Client: What are we starting from, and how does it sit?

Consultant: A nanobody against the electron transfer subunit of bacterial dihydroorotate dehydrogenase B (NAD(+)). All structures and effects on binding here are computed, so they are informed guesses rather than measurements.

Client: Here are the sequences, numbered sequentially along each chain, without antibody numbering.

Target: MNHLRAPVLSNIEVMPGVHLMRLEAPGIAKEARPGQFVMVHCGGDTFLPRPLSVHRVEGDRVALLFSIVGKGTLWLSQTKKGETLDMFGPLGNGFTINPESRNLLLVAGGMGIAPLYFLAEKAASQGKKVTLIHGARTRDALLPVSLPQEYYEKGLPPAGVNVVTATEDGSEGFKGLATQLIPHYLKGIDQVSACGPVAMYKSMAKMPELKDKDVQLSLEIMMGCGVGVCYGCTIKTKKGLKQVCKDGPVFGMKEIIL

Nanobody: EVKLVESGGGLVQPGGSLRLSCAASGSTFLLALMGWYRQTPGKQRDLVADIRVTGKINYGDSVKGRFTISRDNTKNTVYLQMNSLKPEDTAVYYCYGRYAFEAPYWGQGTQVTVSS

Predicted structure:
């Protein structure tokens, strides 16, 4: 675990209420794996730190993709290039990529695209074939796949990643839920990784097509300490109570009581 | 659950002013976007103005320069100052708001009538 004051390299609103922030954070960049998070101090000493998924690593740089939901994330959205952030991590148990897997299916609902983008890039850099399903209620809630190069130095999608979109209202891509696309893309898939709302997970848990697949889910739970001492992130599993910040955030789908 | 409650509508003479407000209740989370649409009978809702939680503003063409939208994040409230009102501004004004990645919440609407 690294504790540092990270210079802000950029902080851009990429869609209403969603910011892409790039930071100089070499200790975290060196150790971070997809599905891990950092704790970021947002404002004065009296505010609790905010858990933010690692979105990208590039050299000594870390990118965070976050939505504004309260005073802490609003403060964070207003930080400027050249300012520093007090943060620590990487934390948590991330997604696994089995060395023998060749084909991965990633399912992102809403902000779940944040950690899954990192997983997609990492898996593709290892020569894996990656399909990323990105679901939202409408097109305005999809992370734009062709953001300007200065935001993602190499652009979207990364080489070797096939991005497929679903919108509930049909405004872009498939009309419907991202989970409805899963059976279409499961042929030859070795691993499935998902991040999104609980309803998405409940739907996936009922899908017979996923019964024999290795499926990992990343859970989003409010955290106080980030290191497993405050018990603010406790969940129920088939093996008893677990702490998302210590034992997760990534769990096997069959392990979680949904 | 978020509820949006509008106030400030009414009857006003041409050239007059009104101030609408809309408070979001039922959650302490900030809405990523808040704004106003208006609708005359038989027509679709048209954007009047919206304002992001960051303060970035977008106006519809027909109200630009006459209307001013503002937002108080400490109260999760949006305001619409309407100046130089015209009979064409007569409509039901709907507050809306949404979180990132979610469908909007809508208020019940408040009538604005501009007539002699």
């Amino acid at each position: 675990m690294n504790h540092l004051r990270a210079p802000v390299l950029s902080n851009i609103e990429v869609m209403p209420g969603v910011h892409l922030m790039r930071l100089e954070a070499p200790g975290i960049a060196k150790e971070a794996r997809p599905g891990q998070f950092v704790m970021v101090h947002c404002g004065g000493d009296t505010f609790l730190p905010r858990p933010l998924s690692v979105h990208r690593v590039e050299g000594d740089r870390v990118a965070l993709l976050f939505s504004i939901v309260g005073k802490g994330t609003l403060w964070l959205s207003q930080t400027k290039k050249g300012e520093t952030l007090d943060m620590f991590g990487p934390l948590g148990n991330g997604f696994t990529i089995n060395p023998e897997s060749r084909n991965l299916l990633l399912v992102a609902g809403g902000m779940g695209i944040a950690p899954l983008y990192f997983l997609a890039e990492k898996a593709a850099s290892q020569g894996k074939k990656v399909t990323l399903i990105h679901g939202a209620r409408t097109r305005d809630a999809l992370l734009p796949v062709s953001l300007p190069q200065e935001y993602y130095e190499k652009g979207l999608p990364p080489a070797g990643v096939n991005v497929v979109t679903a919108t509930e209202d049909g405004s872009e891509g498939f009309k419907g839920l991202a989970t409805q696309l899963i059976p279409h893309y499961l042929k030859g898939i070795d691993q499935v990784s998902a991040c999104g709302p609980v309803a998405m997970y409940k739907s996936m848990a009922k899908m017979p097509e996923l019964k024999d697949k290795d499926v990992q889910l990343s859970l989003e739970i409010m955290m106080g300490c980030g290191v497993g001492v405050c018990y603010g992130c406790t969940i129920k599993t088939k093996k008893g109570l677990k702490q998302v910040c210590k034992d997760g955030p990534v769990f096997g789908m069959k392990e979680i009581i949904l | 659950e978020v509820k949006l409650v509008e106030s400030g509508g009414g009857l006003v003479q041409p050239g007059g002013s009104l101030r609408l407000s809309c408070a979001a209740s039922g959650s302490t989370f900030l809405l990523a976007l808040m704004g106003w649409y208006r609708q005359t009978p038989g027509k679709q809702r048209d954007l009047v103005a919206d304002i992001r939680v960051t303060g970035k503003i977008n106006y519809g063409d027909s109200v630009k320069g006459r209307f001013t939208i503002s937002r108080d994040n400490t109260k999760n409230t949006v305001y619409l100052q309407m100046n130089s009102l015209k009979p064409e501004d007569t409509a039901v004004y709907y507050c809306y708001g949404r979180y990132a990645f979610e469908a909007p919440y809508w208020g019940q609407g408040t009538q604005v009538t501009v007539s002699s």

Consultant: In the nanobody's CDR1, Phe29 rests on target Val69, while Leu30 forms a backbone-to-backbone hydrogen bond with Val69 and lies against Val69, Gly70 and Leu74. Framework Asn73 also meets target Leu74. In CDR2, Arg52 touches target Glu13 and Pro16, forming a salt bridge with Glu13, and Val53 meets target Ile68. In CDR3, Phe101 nestles among target Met15, Val18, Gly110, Met111 and Ala141, and Ala103 leans on target Arg137.

Client: With that as the parent sequence, what does A32S/A100V do?

Consultant: Ala32 in CDR1 and Ala100 in CDR3 both graze target Pro16 and Gly17, and Ala100 also Val18 and Ser67. This variant is expected to be a much weaker binder. It has no reliable pose. Larger side chains may crowd the target loop, though neither swap is isolated.

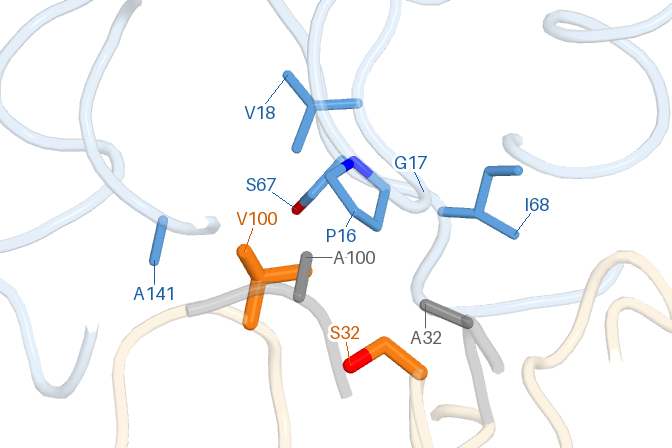
A32S/A100V near target Pro16, Gly17, Val18 and Ser67, with old side chains gray, new ones orange and target residues blue. These views use one predicted model apiece and draw its polar contacts as dashes; only those that persist from model to model count as bonds in the text.

Client: And R52T/Y99H?

Consultant: Arg52 holds target Glu13 and Pro16, while Tyr99 in CDR3 has no lasting contact. A weaker binder is expected, with no dependable placement. Threonine cannot form the salt bridge, which may matter, but His99 could contribute too.

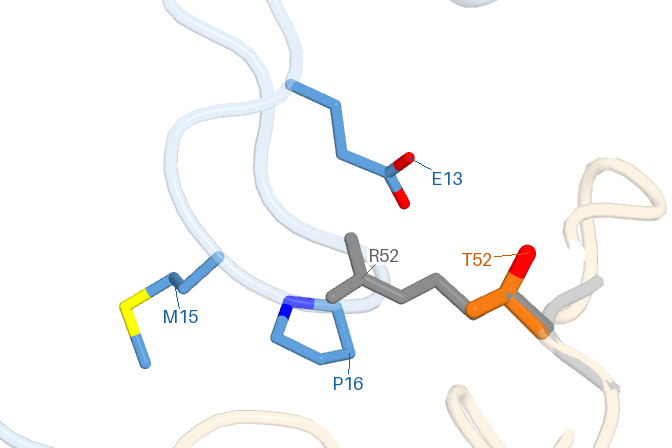
R52T beside target Glu13, Met15 and Pro16.

Client: What about F29R/L33V, both in CDR1?

Consultant: Phe29 rests on target Val69, and Leu33 makes no consistent contact. The pair is expected to give a stronger binder and becomes the parent sequence. Arg29 only skims Val69, while Val33 now meets target Pro16. That new nonpolar contact may outweigh the lost ring, although the credit cannot be divided.

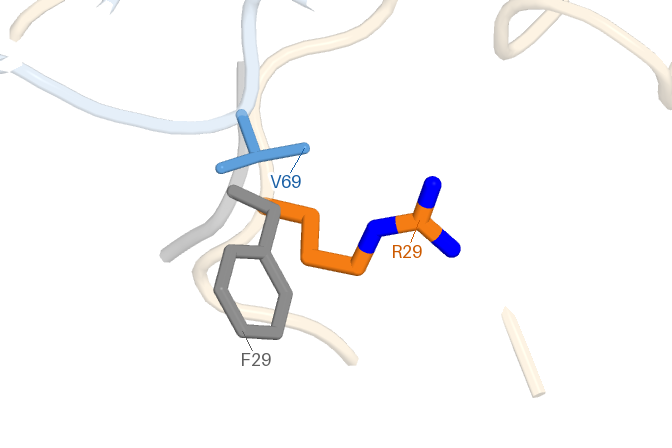
F29R beside target Val69.

Client: How does R52F/E102Q fare?

Consultant: Arg52 pairs with target Glu13 and touches Pro16, and Glu102 in CDR3 brushes target Arg137. We expect a weaker binder. Phe52 keeps Pro16 but loses the salt bridge, Gln102 still brushes Arg137, and the nanobody's Thr54 gains a hydrogen bond to Glu13. Both swaps remove a charge near an opposite one, which that bond apparently cannot offset.

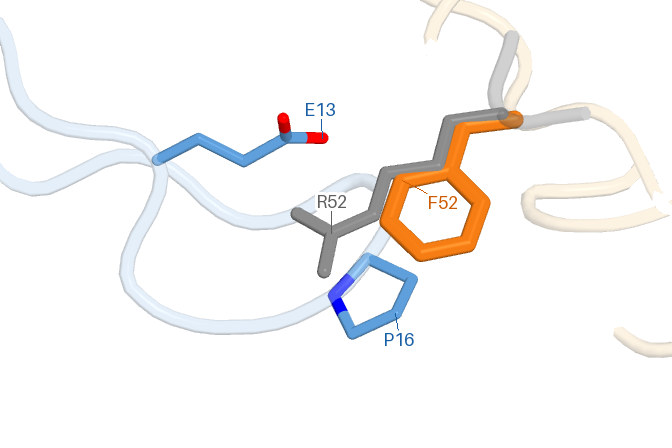
R52F with target Glu13 and Pro16.

Client: What happens with L30Y?

Consultant: Leu30 has the backbone bond to target Val69 and covers Val69, Gly70 and Leu74. The variant is expected to be a much stronger binder, so it is the new parent sequence. Tyr30 keeps all of that and reaches target Lys71. Its broad ring probably covers more of the surface where the loop enters a helix.

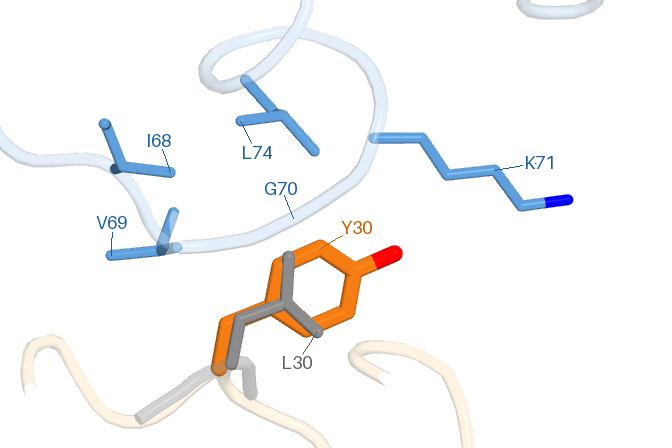
L30Y against target Ile68, Val69, Gly70, Lys71 and Leu74.

Client: And Y30F/F101E?

Consultant: Tyr30 spans target Val69 to Lys71 plus Leu74, and Phe101 occupies the pocket around target Met15 and Met111. This is expected to be a much weaker binder. Phe30 retains the tyrosine's contacts, and the nanobody's Ala100 settles on target Gly17, but Glu101 keeps only Met111 and Ala141. A charge in a nonpolar pocket is the likelier cause, though the missing hydroxyl could add to it.

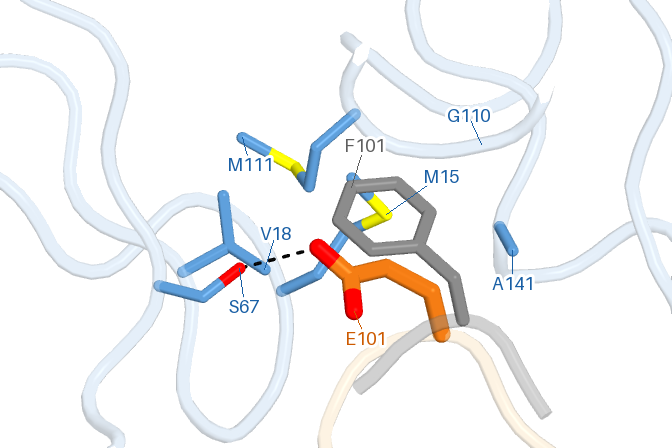
F101E among target Met15, Val18, Ser67, Gly110, Met111 and Ala141.

Client: What does R29I/F101G do?

Consultant: Arg29 skims target Val69, and Phe101 fills that same pocket. Again a much weaker binder is expected. No convincing pose emerges. Glycine would leave the pocket empty and loosen CDR3, a plausible cause that cannot be separated from Ile29.

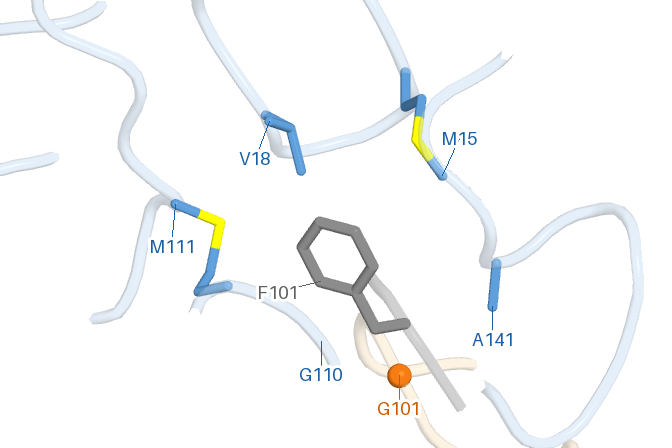
F101G overlaid on the parent sequence's pose, with target Met15, Val18, Gly110, Met111 and Ala141.

Client: How about E102N/A103D in CDR3?

Consultant: In the parent sequence, both residues only graze target Arg137. The expectation is a weaker binder. Asn102 still grazes it, Asp103 lies against it in a salt bridge, and the nanobody's Tyr30 gains a hydrogen bond to the backbone of target Lys71. These gains don't explain the result, and they show that extra bonds need not improve a design.

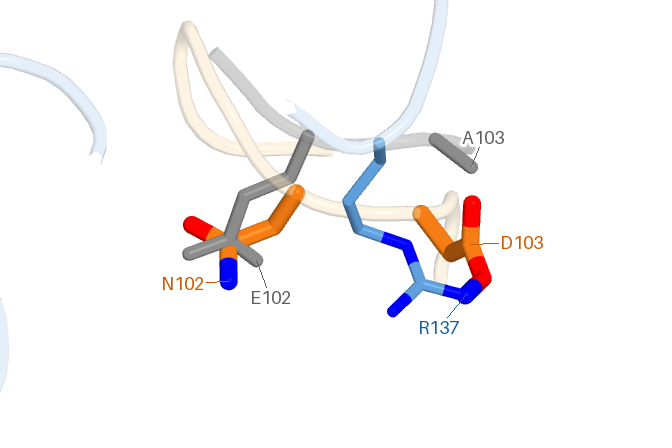
E102N/A103D beside target Arg137.

Client: And Y30H/F101Y?

Consultant: Tyr30 covers the target's Val69 patch, and Phe101 sits in the Met15 pocket. Together the swaps are expected to make a much weaker binder. Its placement is uncertain. Histidine is smaller than tyrosine, and Tyr101 brings a hydroxyl into nonpolar surroundings, so both contacts may suffer.

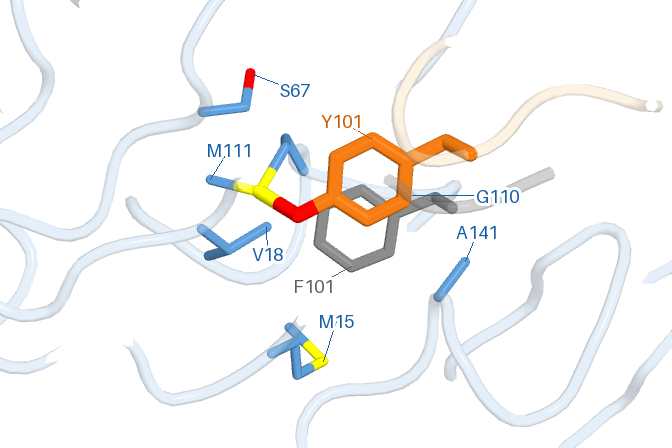
F101Y with target Met15, Val18, Ser67, Gly110, Met111 and Ala141.

Client: What about T54V/A100V?

Consultant: Thr54 in CDR2 lightly touches target Glu13, His19, Ile68, Leu74 and Ser77, and Ala100 skims target Met15 through Val18. This variant is expected to be a weaker binder. Val54 has the same light contacts, while Val100 presses on Gly17 and Val18. The cost could be crowding there, or the loss of threonine's hydroxyl near polar residues.

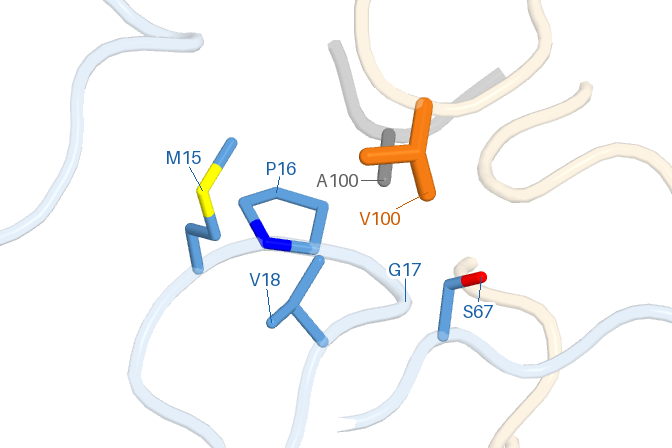
A100V beside target Met15, Pro16, Gly17, Val18 and Ser67.

Client: And T54V/R98T?

Consultant: Thr54 has those light contacts, and Arg98 in CDR3 brushes target Pro16. Here too we expect a weaker binder. Val54 slips away from target Leu74, and Thr98 has no lasting contact. Both variants with Val54 lose ground, hinting that this position prefers a polar group, though each carries another swap.

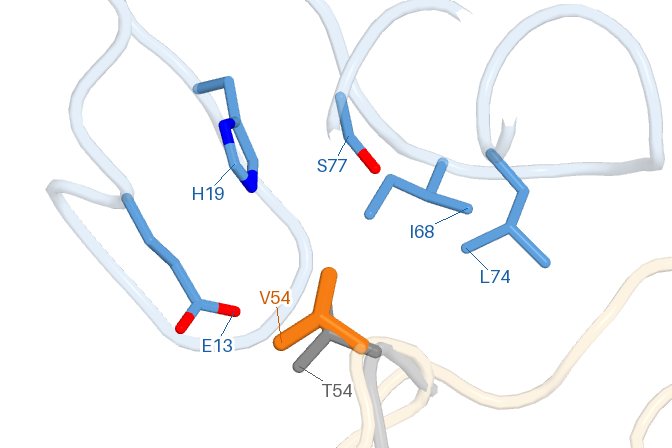
T54V among target Glu13, His19, Ile68, Leu74 and Ser77.

Client: How does T28V/R29Q fare?

Consultant: These CDR1 residues both just reach target Val69. The result is expected to be a weaker binder. Val28 loses its contact, while Gln29 sits more firmly on Val69. The contacts offer no clear explanation.

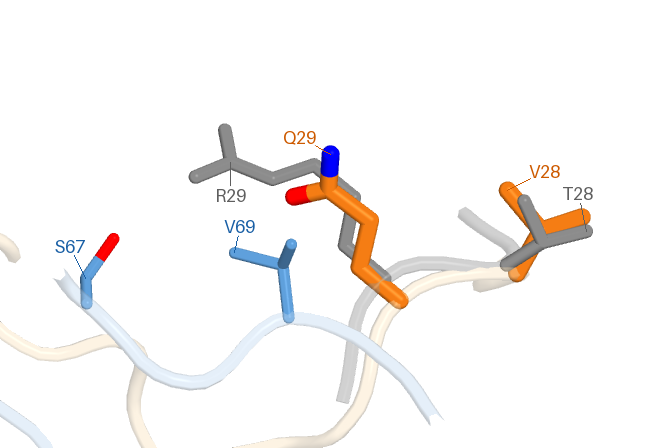
T28V/R29Q near target Ser67 and Val69.

Client: What does R52K do?

Consultant: Arg52 combines the salt bridge to target Glu13 with contact on Pro16. The variant is expected to be a much weaker binder. Lys52 keeps the salt bridge but loses Pro16. Charge alone seems insufficient, perhaps because arginine's flat guanidinium group can serve both partners.

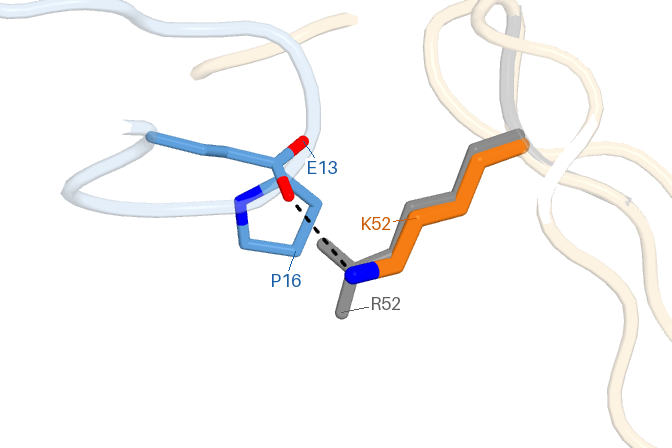
R52K with target Glu13 and Pro16.

Client: And F101Y by itself?

Consultant: Phe101 contacts target Met15, Val18, Gly110, Met111 and Ala141. A weaker binder is expected. Tyr101 stays in the pocket but trades Gly110 for target Leu143, suggesting that the hydroxyl shifts the ring or is costly to bury. The larger drop with Y30H/F101Y implies that His30 does harm of its own there.

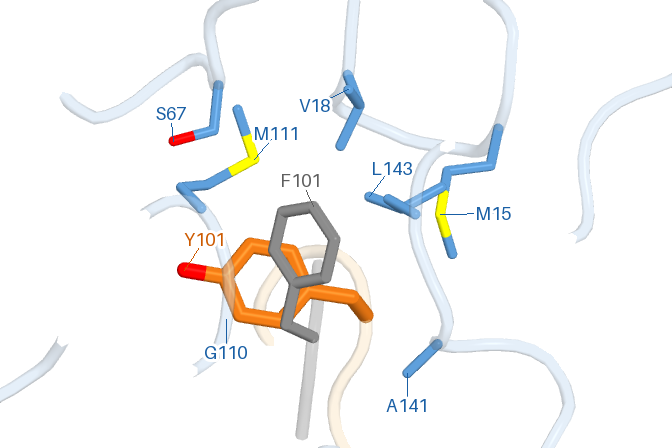
F101Y among target Met15, Val18, Ser67, Gly110, Met111, Ala141 and Leu143.

Client: What about T54N/R98K?

Consultant: Thr54 lightly touches target Glu13 and nearby residues, and Arg98 brushes target Pro16. This is expected to be a stronger binder and takes over as the parent sequence. Asn54 hydrogen-bonds to Glu13, while Lys98 makes no consistent contact. An amide donor suits that carboxylate and may explain the gain, but Lys98 could share the credit.

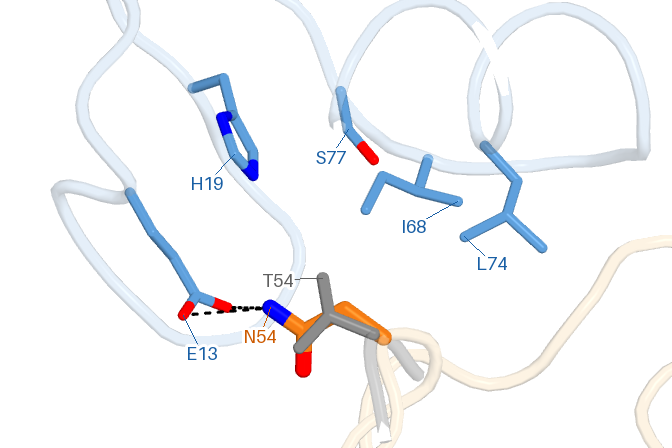
T54N with target Glu13, His19, Ile68, Leu74 and Ser77.

Client: And R52S?

Consultant: Arg52 still bridges to target Glu13 and rests on Pro16. The swap is expected to yield a weaker binder. Ser52 hardly reaches Glu13 and loses Pro16, although the nanobody's Asn54 gains a hydrogen bond to target His19. Serine is presumably too short to do either of arginine's jobs. The contacts don't explain why lysine cost more in the previous parent sequence.

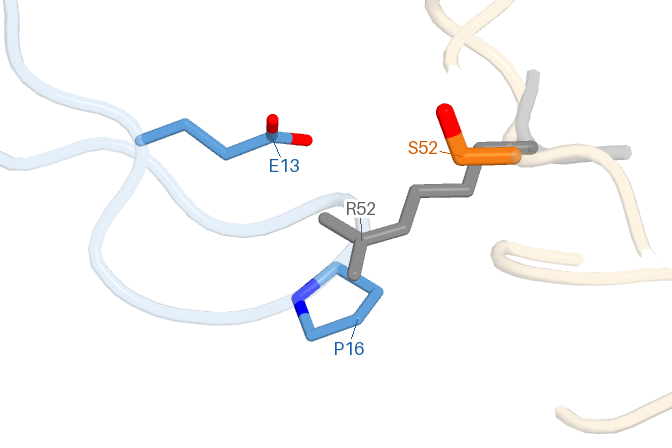
R52S near target Glu13 and Pro16.

Client: Which design comes out best overall?

Consultant: The one carrying F29R/L30Y/L33V/T54N/R98K. It is expected to be a much stronger binder than the start, and its interface is confidently modelled.

Its sequence: EVKLVESGGGLVQPGGSLRLSCAASGSTRYLAVMGWYRQTPGKQRDLVADIRVNGKINYGDSVKGRFTISRDNTKNTVYLQMNSLKPEDTAVYYCYGKYAFEAPYWGQGTQVTVSS

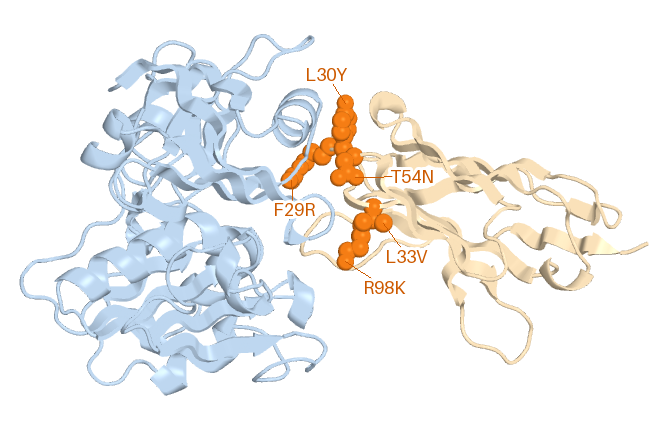
The final complex, with the target pale blue, the nanobody pale orange and side chains that differ from the start as orange spheres.

Client: So what does this target want from a binder?

Consultant: The predictions favor two aromatic anchors. Tyr30 covers target Val69, Gly70, Lys71 and Leu74 while keeping its backbone bond, and Phe101 fills the nonpolar pocket of target Met15, Val18, Gly110, Met111, Ala141 and Leu143. They also favor Arg52, which engages both target Glu13 and Pro16. With less certainty, they favor Asn54 as another donor to Glu13 and Val33 against Pro16. Arg29, Val53 and Ala103 complete the interface at target Val69, Ile68 and Arg137.

They disfavor replacing Arg52, even with lysine, and adding a hydroxyl at 101. From paired swaps, they also argue against a charge or a cavity at 101, histidine at 30, and valine at 54 or 100.